# Mutating a minibinder against a HAD family phosphatase

The target was a HAD family phosphatase from Streptomycetaceae.

Target sequence: MRYPVPGRVYPGPRGAVIFDCDGLLVTTESAWDAAYRELFTRYGCEVGPYDRDRLRGLDLVGVGHVLSELLPTGVPPDVLGAEALALMRGRLDEVIAPMPGAVELVTELTGTRPLGVASNAPADVVRAHLSRFFDVTGLVIVGGDMVRAPKPRPDVYLAACEALHADPEQTWALEDSAVGVAAASAAGLYVVGVPHHADEPLLCDLQVESLEDPRLRGALLPG

Starting binder: PTRRFLDRFFTEEVLDDPDLTVEEAAEVLRQVIDANGYAEQNGAGDFTDEQLRYYARHFLELLGR

Structure prediction before any mutation:
């Protein structure tokens, strides 16, 4: 069994660490929501919160398909996705914030382990968002635009491992969502779940309330 | 690596059942999770039926079903 017994410290693997971006290192949901709402205004469409929620966590292809359903315009999904991305790229200075403990953890890990980021978002958007708070020069960044299939498929995590020259079974993944935990687990990584709500279960190897957790930090940082 | 991950939750009998449904797989997941005290271990609430169906659907898709 891979899940830890209560009260035990699980040392975990000694290899690379791959982070999710949105909701794990930075909160970016407001920036994406703003871009989508501008697109809705352009097409004269009202889209409620339940329908807007369908856009969360998707790669650009998925965004395009959902937009084509929400915006009955006859515009092809790939065109709508490209328009949403263009609007997002025009809003990279939108208000976002680092997650608690994220800057500290990445800073302390830099130079001690290979580090990467795996996201369904396009790699240039991920880089732009992270660059506001993190030194990204040492990070391998894999976006959804670089692989054939988005999370929950393992593709972004496997691609990040390949670029880091890392064995997936010796690599950590840190994730905030069921979609991301599923992707990292399917890639064979050791998966830490960091849910937004403390009582939300994620099917992962270790669940912590934040990146500040001493069990997580004790396992990842030099002794 | 995908098959090795699934072996943590499913026996060969379960993995080899071509007629395994999402609902049956979710029930197996619930039994494994409960038997190992996962929610208490992590200080989390219990998995809902919908959450377990989500993971079960994903696992079956990894098996090509």
């Amino acid at each position: 069994m891979r899940y830890p017994v209560p009260g035990r410290v699980y040392p975990g693997p000694r290899g690379a660490v791959i982070f999710d971006c949105d909701g794990l290192l930075v909160t970016t949901e407001s920036a994406w929501d703003a871009a989508y709402r501008e697109l809705f205004t352009r097409y004269g469409c009202e889209v409620g919160p339940y329908d807007r929620d369908r856009l969360r966590g998707l790669d650009l292809v998925g965004v395009g398909h959902v937009l084509s359903e929400l915006l009955p315009t006859g515009v092809p999904p790939d065109v709508l996705g490209a328009e949403a991305l263009a609007l997002m790229r025009g809003r990279l200075d939108e208000v976002i914030a680092p997650m608690p403990g994220a800057v500290e953890l990445v800073t302390e890990l830099t130079g001690t382990r290979p580090l990467g980021v795996a996201s369904n978002a396009p790699a240039d958007v991920v880089r732009a968002h992270l660059s506001r708070f993190f030194d990204v020069t040492g990070l391998v960044i894999v976006g959804g635009d670089m692989v054939r299939a988005p999370k929950p498929r393992p593709d972004v995590y496997l691609a990040a491992c390949e670029a880091l020259h890392a064995d997936p079974e010796q690599t950590w993944a840190l994730e905030d969502s069921a979609v991301g935990v599923a992707a990292a687990s399917a890639a064979g990584l050791y998966v830490v779940g960091v849910p937004h709500h403390a009582d939300e279960p994620l099917l992962c190897d270790l669940q912590v309330e934040s990146l500040e957790d001493p069990r997580l930090r004790g396992a990842l940082l030099p002794g | 690596p995908t098959r090795r991950f699934l072996d943590r939750f499913f026996t060969e009998e379960v993995l080899d059942d071509p007629d395994l449904t999402v609902e049956e797989a979710a029930e197996v997941l619930r039994q494994v999770i409960d038997a190992n005290g996962y929610a208490e271990q992590n200080g989390a609430g219990d998995f809902t039926d919908e959450q377990l169906r989500y993971y079960a659907r994903h696992f079956l898709e990894l098996l090509g079903r």

All structures and binding outcomes here came from computation, and none was measured.

1. Swapped into the starting design, Asp7→Gln/Val28→Ser/Ile33→Val severely impaired predicted binding. Of these binder residues, only Ile33, in helix 3, had made steady contact, resting against target Leu203. Valine is shorter, and serine tends to support a helical core poorly, but the mutant could not be placed reliably on the target, so the cause stayed open. The start remained the incumbent.

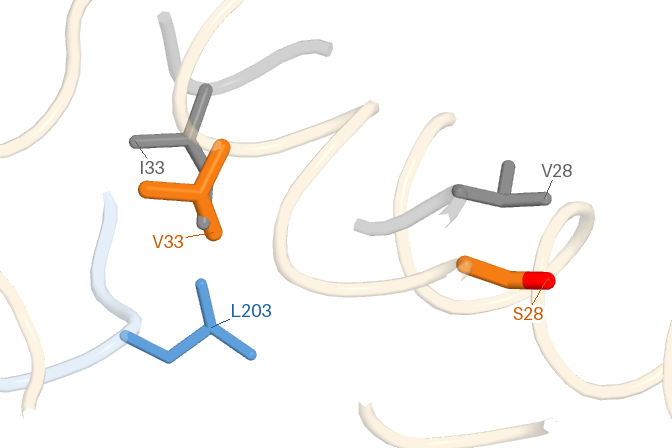
Ile33→Val and Val28→Ser with target Leu203, showing old side chains in gray, new ones in orange and the target in blue. In every panel, a dashed line is a polar contact in that particular model; a bond that most other predictions lack is treated as absent in the text.

2. I'd call Tyr38→Ile/Gln51→Phe a heavy loser for predicted binding. Tyr38, in binder helix 4, had lain against target Tyr3 and Leu202 and hydrogen-bonded to the backbone of Leu202 and Cys204. Gln51, in helix 5, had only grazed target Glu200 and Pro201. Isoleucine lacks tyrosine's reach and hydroxyl, making it the likelier culprit, though no trustworthy complex emerged to check.

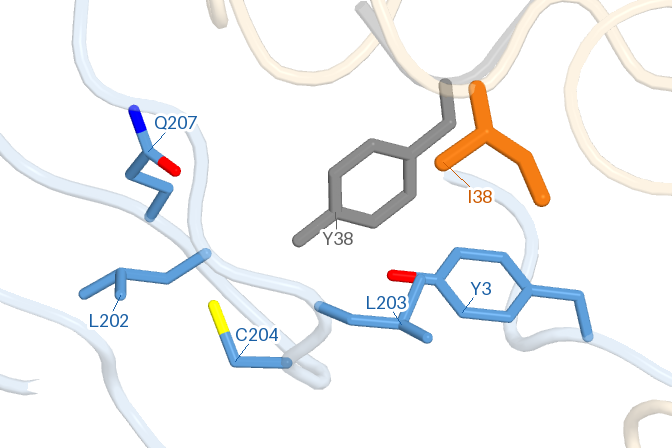
Tyr38→Ile beside target Tyr3, Leu202, Leu203 and Cys204.

3. The Ala44→Gly/Leu62→Lys change badly hurt modelled binding and left the binder's position uncertain. Ala44, in a binder loop, had touched target Pro201, while Leu62, in helix 5, had met target Ala186. Glycine removes a methyl group and loosens the backbone, and lysine brings charge to a nonpolar contact, so either could have done the damage.

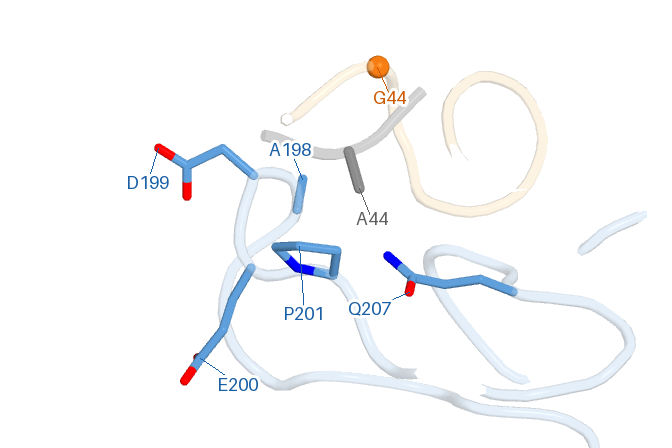
Ala44→Gly near target Asp199, Glu200 and Pro201.

4. Swapped into the incumbent, Asp7→Gln/Val14→Gln/Ile33→Val greatly boosted predicted binding, and the mutant took over. Positions 7 and 14 had no lasting target contact before or after, and Val33 only brushed target Leu203. Elsewhere, binder Thr2 and Phe5 settled against target Ala186, with Thr2 adding a backbone-to-backbone hydrogen bond. The binder also lost hydrogen bonds from Gly45 and His58 to target Asp199 and Ala182, and Tyr54's contact with target Val179. This mixed exchange did not clearly explain the gain. Two of the mutations had also appeared in the first mutant, so their company evidently mattered.

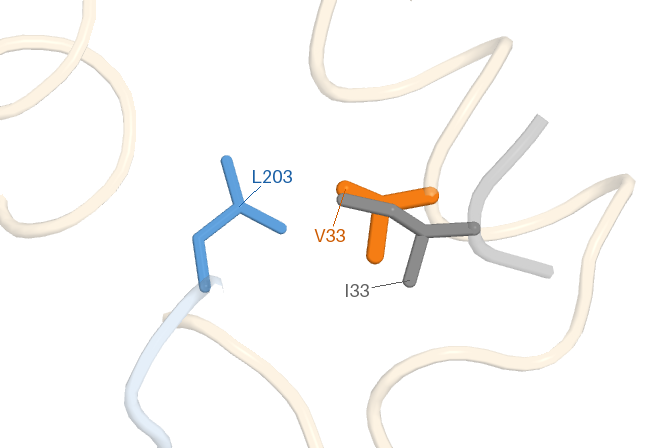
Ile33→Val next to target Leu203.

5. I'd call Pro1→Met/Glu40→Arg/Gln41→Ala a loser by a wide margin in the predictions, with no dependable bound structure. Binder Pro1 had sat against target Ala187. In helix 4, Gln41 had skimmed target Pro6 and Glu40 had lacked a regular partner. Losing the proline contact or reversing a charge may have mattered, but such light contacts offered little explanation.

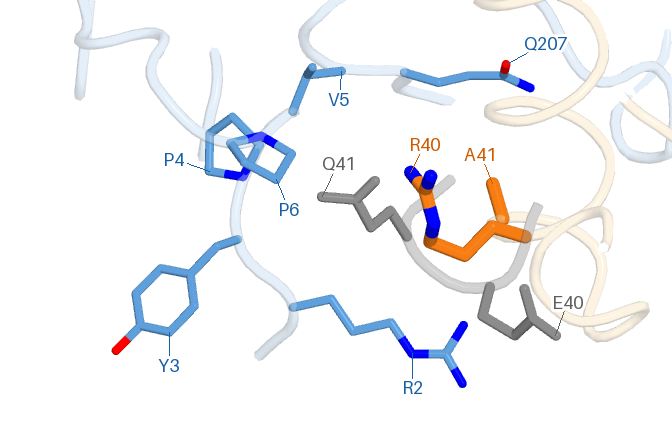
Gln41→Ala and Glu40→Arg, overlaid on the earlier design's pose, near target Tyr3, Val5, Pro6 and Gln207.

6. The Val28→Ser/Glu61→Ile change helped predicted binding and was carried forward. Position 28 stayed off the interface, while position 61, in helix 5, touched target Pro152 both before and after. Isoleucine plausibly suited that nonpolar ring better than a charged glutamate did, although it was not tested alone. The incumbent now held every mutation from the first mutant, a warning against judging a substitution by one combination.

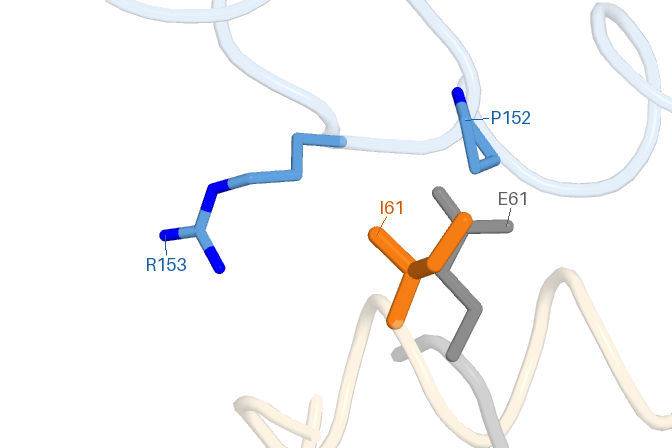
Glu61→Ile beside target Pro152 and Arg153.

7. Introduced into the incumbent, Tyr54→Thr/His58→Tyr improved computed binding, and both helix 5 mutations were kept. Thr54 gave up the old tyrosine's contact with target Ala178. Tyr58 retained histidine's contacts with target Pro152, Ala178 and Val179 and also reached Ala182, while binder Asn42 picked up target Pro201. The larger ring at 58 may have covered this patch of small nonpolar residues well enough to make the ring at 54 dispensable.

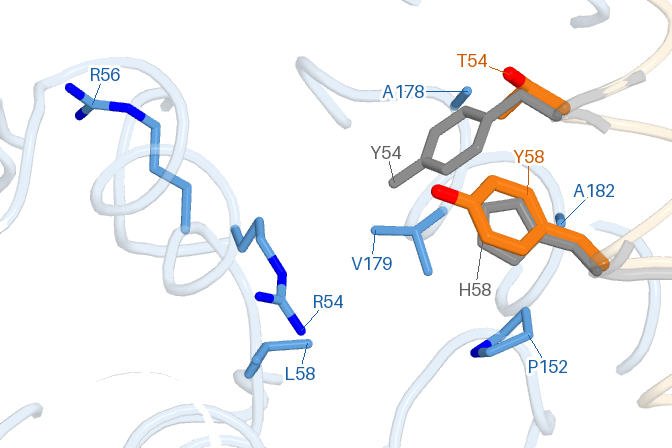
His58→Tyr and Tyr54→Thr with target Pro152, Ala178, Val179 and Ala182.

8. I'd call Arg8→Gln/Gln14→Tyr neutral for predicted binding, so the incumbent stayed. The binder's Arg8, in helix 1, had formed a salt bridge with target Asp205 but also pressed against the target's own Arg8. Glutamine instead touched target Met1 and hydrogen-bonded to its backbone. Removing an attraction and a repulsion together may have evened out. Tyr14 found no steady partner, and binder Tyr55 added contact with target Val181.

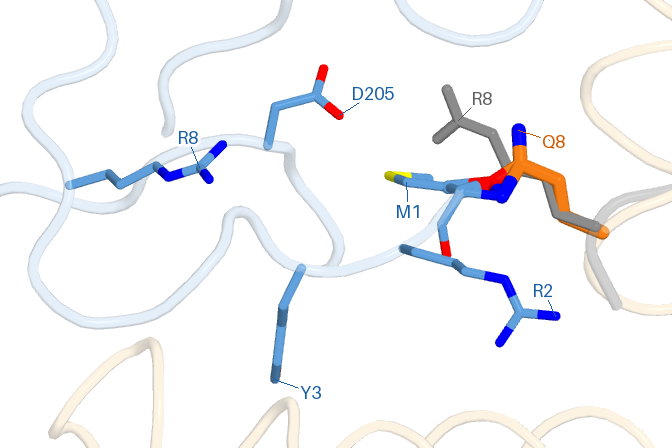
Binder Arg8→Gln near target Met1, Arg8 and Asp205.

9. The Arg8→Ile/Thr11→Trp/Leu62→Ile change was neutral for modelled binding and was not kept. Ile8 traded arginine's charge interactions for contact with target Val5 and a backbone hydrogen bond to target Tyr3. Binder Trp11, Gln31 and Val32 all engaged target Arg2. Ile62 held on to target Ala186 while exchanging Arg153 for Pro152 and Ala182. Extra contacts at the target's N-terminus brought no net benefit, and position 62 appeared to accept another branched hydrophobic residue.

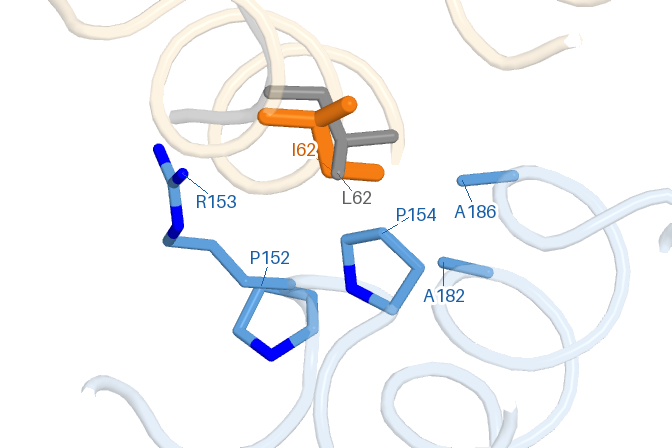
Leu62→Ile among target Pro152, Arg153, Ala182 and Ala186.

10. Swapped into the incumbent, Phe5→Leu/Phe59→Ser impaired predicted binding. In helix 1, Leu5 preserved phenylalanine's contacts with target Ser185 and Ala186. In helix 5, Ser59 lost the contact with target Leu203. A small polar side chain covers a leucine poorly, so position 59 looked the more probable source of the decline, though a cost at position 5 could not be excluded.

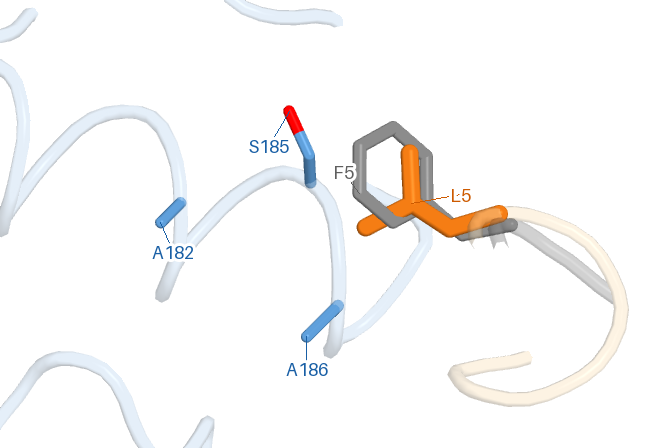
Phe5→Leu beside target Ala182, Ser185 and Ala186.

11. I'd call Phe5→Asp/Tyr38→Val a major loser for computed binding. Phe5 had rested on target Ser185 and Ala186, whereas aspartate only skimmed the stretch from Ser185 to Gly188. Tyr38, which in this incumbent lay against target Val5 and Leu203, became a valine that scarcely reached Leu203. Binder Thr2, Asn42 and Ala44 also lost interactions, although Gly45 regained its hydrogen bond to target Asp199. Removing both rings probably stripped too much nonpolar surface from the interface.

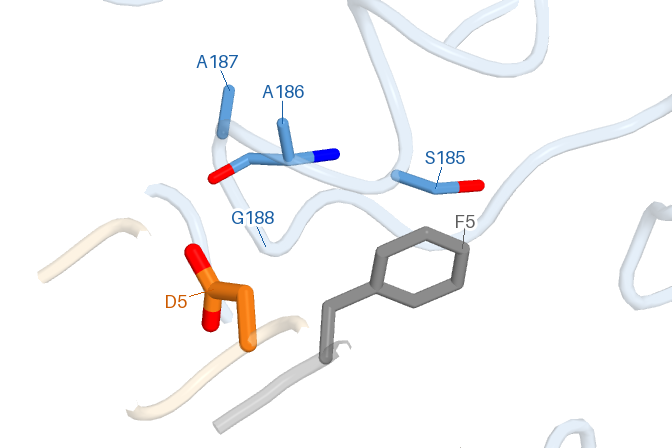
Phe5→Asp along target Ser185, Ala186, Ala187 and Gly188.

12. The Arg4→Trp/Tyr55→Phe/Ile61→Ala change hurt predicted binding. Trp4, in helix 1, lost the salt bridge to target Glu169 and found no replacement. Phe55, in helix 5, touched target Ala178, Val181, Leu202 and Leu203, but had no hydroxyl for tyrosine's hydrogen bond to the Leu203 backbone. Ala61 hardly reached target Pro152 and Arg153, which isoleucine had covered. Binder Phe59 gained target Ala182, while Phe5 lost Ala186. Each mutation gave something up, so none could take the blame alone.

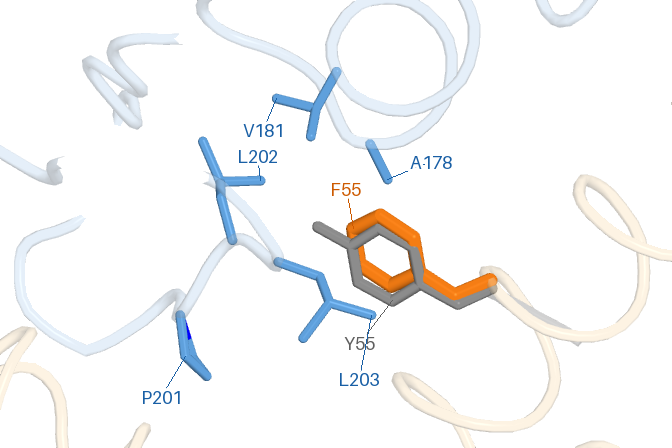
Tyr55→Phe with target Ala178, Val181, Leu202 and Leu203.

13. Placed in the incumbent, Phe5→Leu/Phe47→Asn sharply weakened modelled binding. Leu5 again kept its contacts with target Ser185 and Ala186. Phe47, in a binder loop, had spread across target Pro201, Leu202 and Leu203, and asparagine replaced that with a hydrogen bond to the Pro201 backbone. Binder Ala44, Gln51 and Phe59 lost packing too, though Gln51 gained a hydrogen bond to the backbone of target Asp199. The new polar bonds apparently could not stand in for the ring's broad coverage.

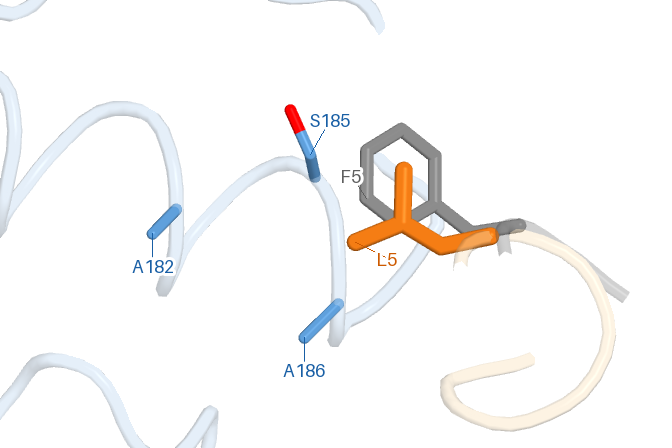
Phe5→Leu near target Ala182, Ser185 and Ala186.

14. I'd call Phe47→Tyr/Tyr55→Arg a big loser for predicted binding. Tyr47 still lay on target Pro201 and Leu203, but met Leu202 through a backbone hydrogen bond instead of packing. Arg55 still touched target Ala178 and Leu203, but its hydrogen bond went to the backbone of Pro201 rather than Leu203, and binder Gln51 lost contact with Pro201. With so much contact retained, the drop may have reflected the cost of burying a charge and a hydroxyl against a largely nonpolar surface.

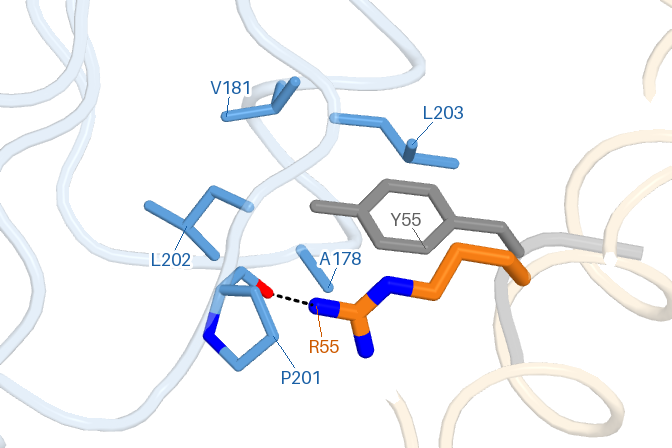
Tyr55→Arg beside target Ala178, Pro201 and Leu203.

15. The Ser28→Tyr/Gln31→Trp/Tyr55→Val change hurt computed binding. Neither helix 3 position engaged the target steadily, even with a large ring installed. Val55 lost the contact with target Ala178 and the hydrogen bond to the Leu203 backbone, and now only brushed that leucine. Valine was probably too short for the site, in keeping with the declines in the other mutants that replaced Tyr55.

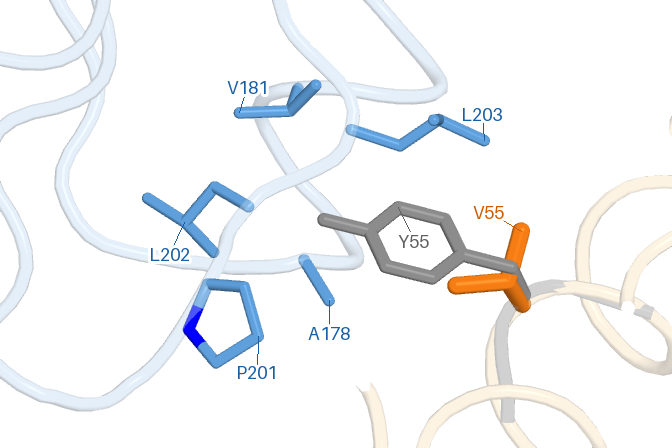
Tyr55→Val near target Ala178, Val181 and Leu203.

16. Swapped into the incumbent, Asn42→Thr/Tyr58→Met left predicted binding about the same and was not adopted. In helix 4, Asn42 had rested on target Pro201 and Gln207, whereas threonine touched Asp205 and made a backbone hydrogen bond with Gln207. A few other contacts shifted as well. Met58 reached the same target residues as tyrosine, namely Pro152, Ala178, Val179 and Ala182, suggesting that this patch needed nonpolar bulk more than an aromatic ring.

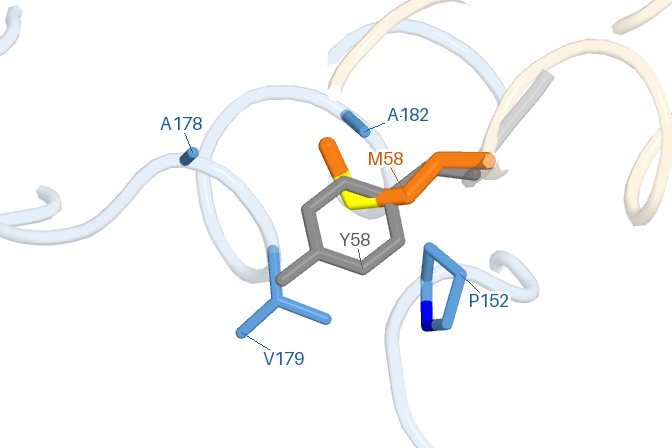
Tyr58→Met with target Pro152, Ala178, Val179 and Ala182.

The best design overall was mutant 7, which carried Asp7→Gln/Val14→Gln/Val28→Ser/Ile33→Val/Tyr54→Thr/His58→Tyr/Glu61→Ile. It was predicted to bind far better than the start, and its interface was modelled with confidence.

Final binder: PTRRFLQRFFTEEQLDDPDLTVEEAAESLRQVVDANGYAEQNGAGDFTDEQLRTYARYFLILLGR

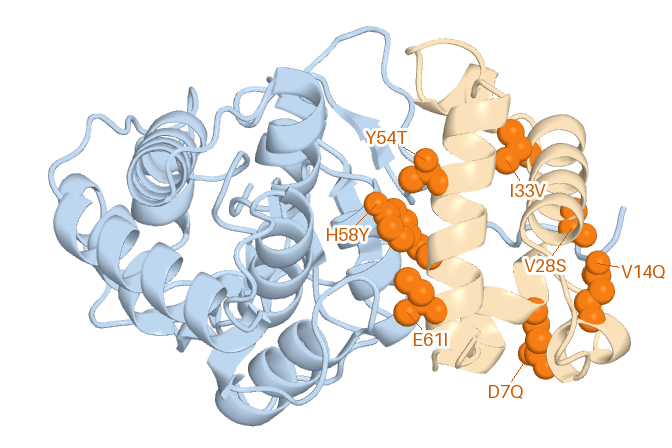
The final complex, with the target in pale blue, the binder in pale orange and side chains that differ from the start as orange spheres.

The predictions favored a binder that covered the target's Pro201–Leu203 loop with large aromatic side chains. Binder Phe9, Tyr38, Phe47, Tyr55 and Phe59 gathered around target Leu203, and Tyr55 also hydrogen-bonded to its backbone. Phe9 was never varied, but every mutant that replaced one of the others fared worse, always with accompanying mutations.

On the neighboring target surface, from Pro152 to the helix bearing Ala178 and Ala186, the predictions favored sizeable, mostly nonpolar binder residues: phenylalanine at 5, tyrosine or methionine at 58, isoleucine at 61, and leucine or isoleucine at 62. Binder Arg4's salt bridge to target Glu169 may have been worth keeping, whereas binder Arg8, caught between opposite and like charges, was replaceable. The changes to avoid, by these predictions, were shrinking the central aromatics, putting charge in their place, and trading their packing for new hydrogen bonds.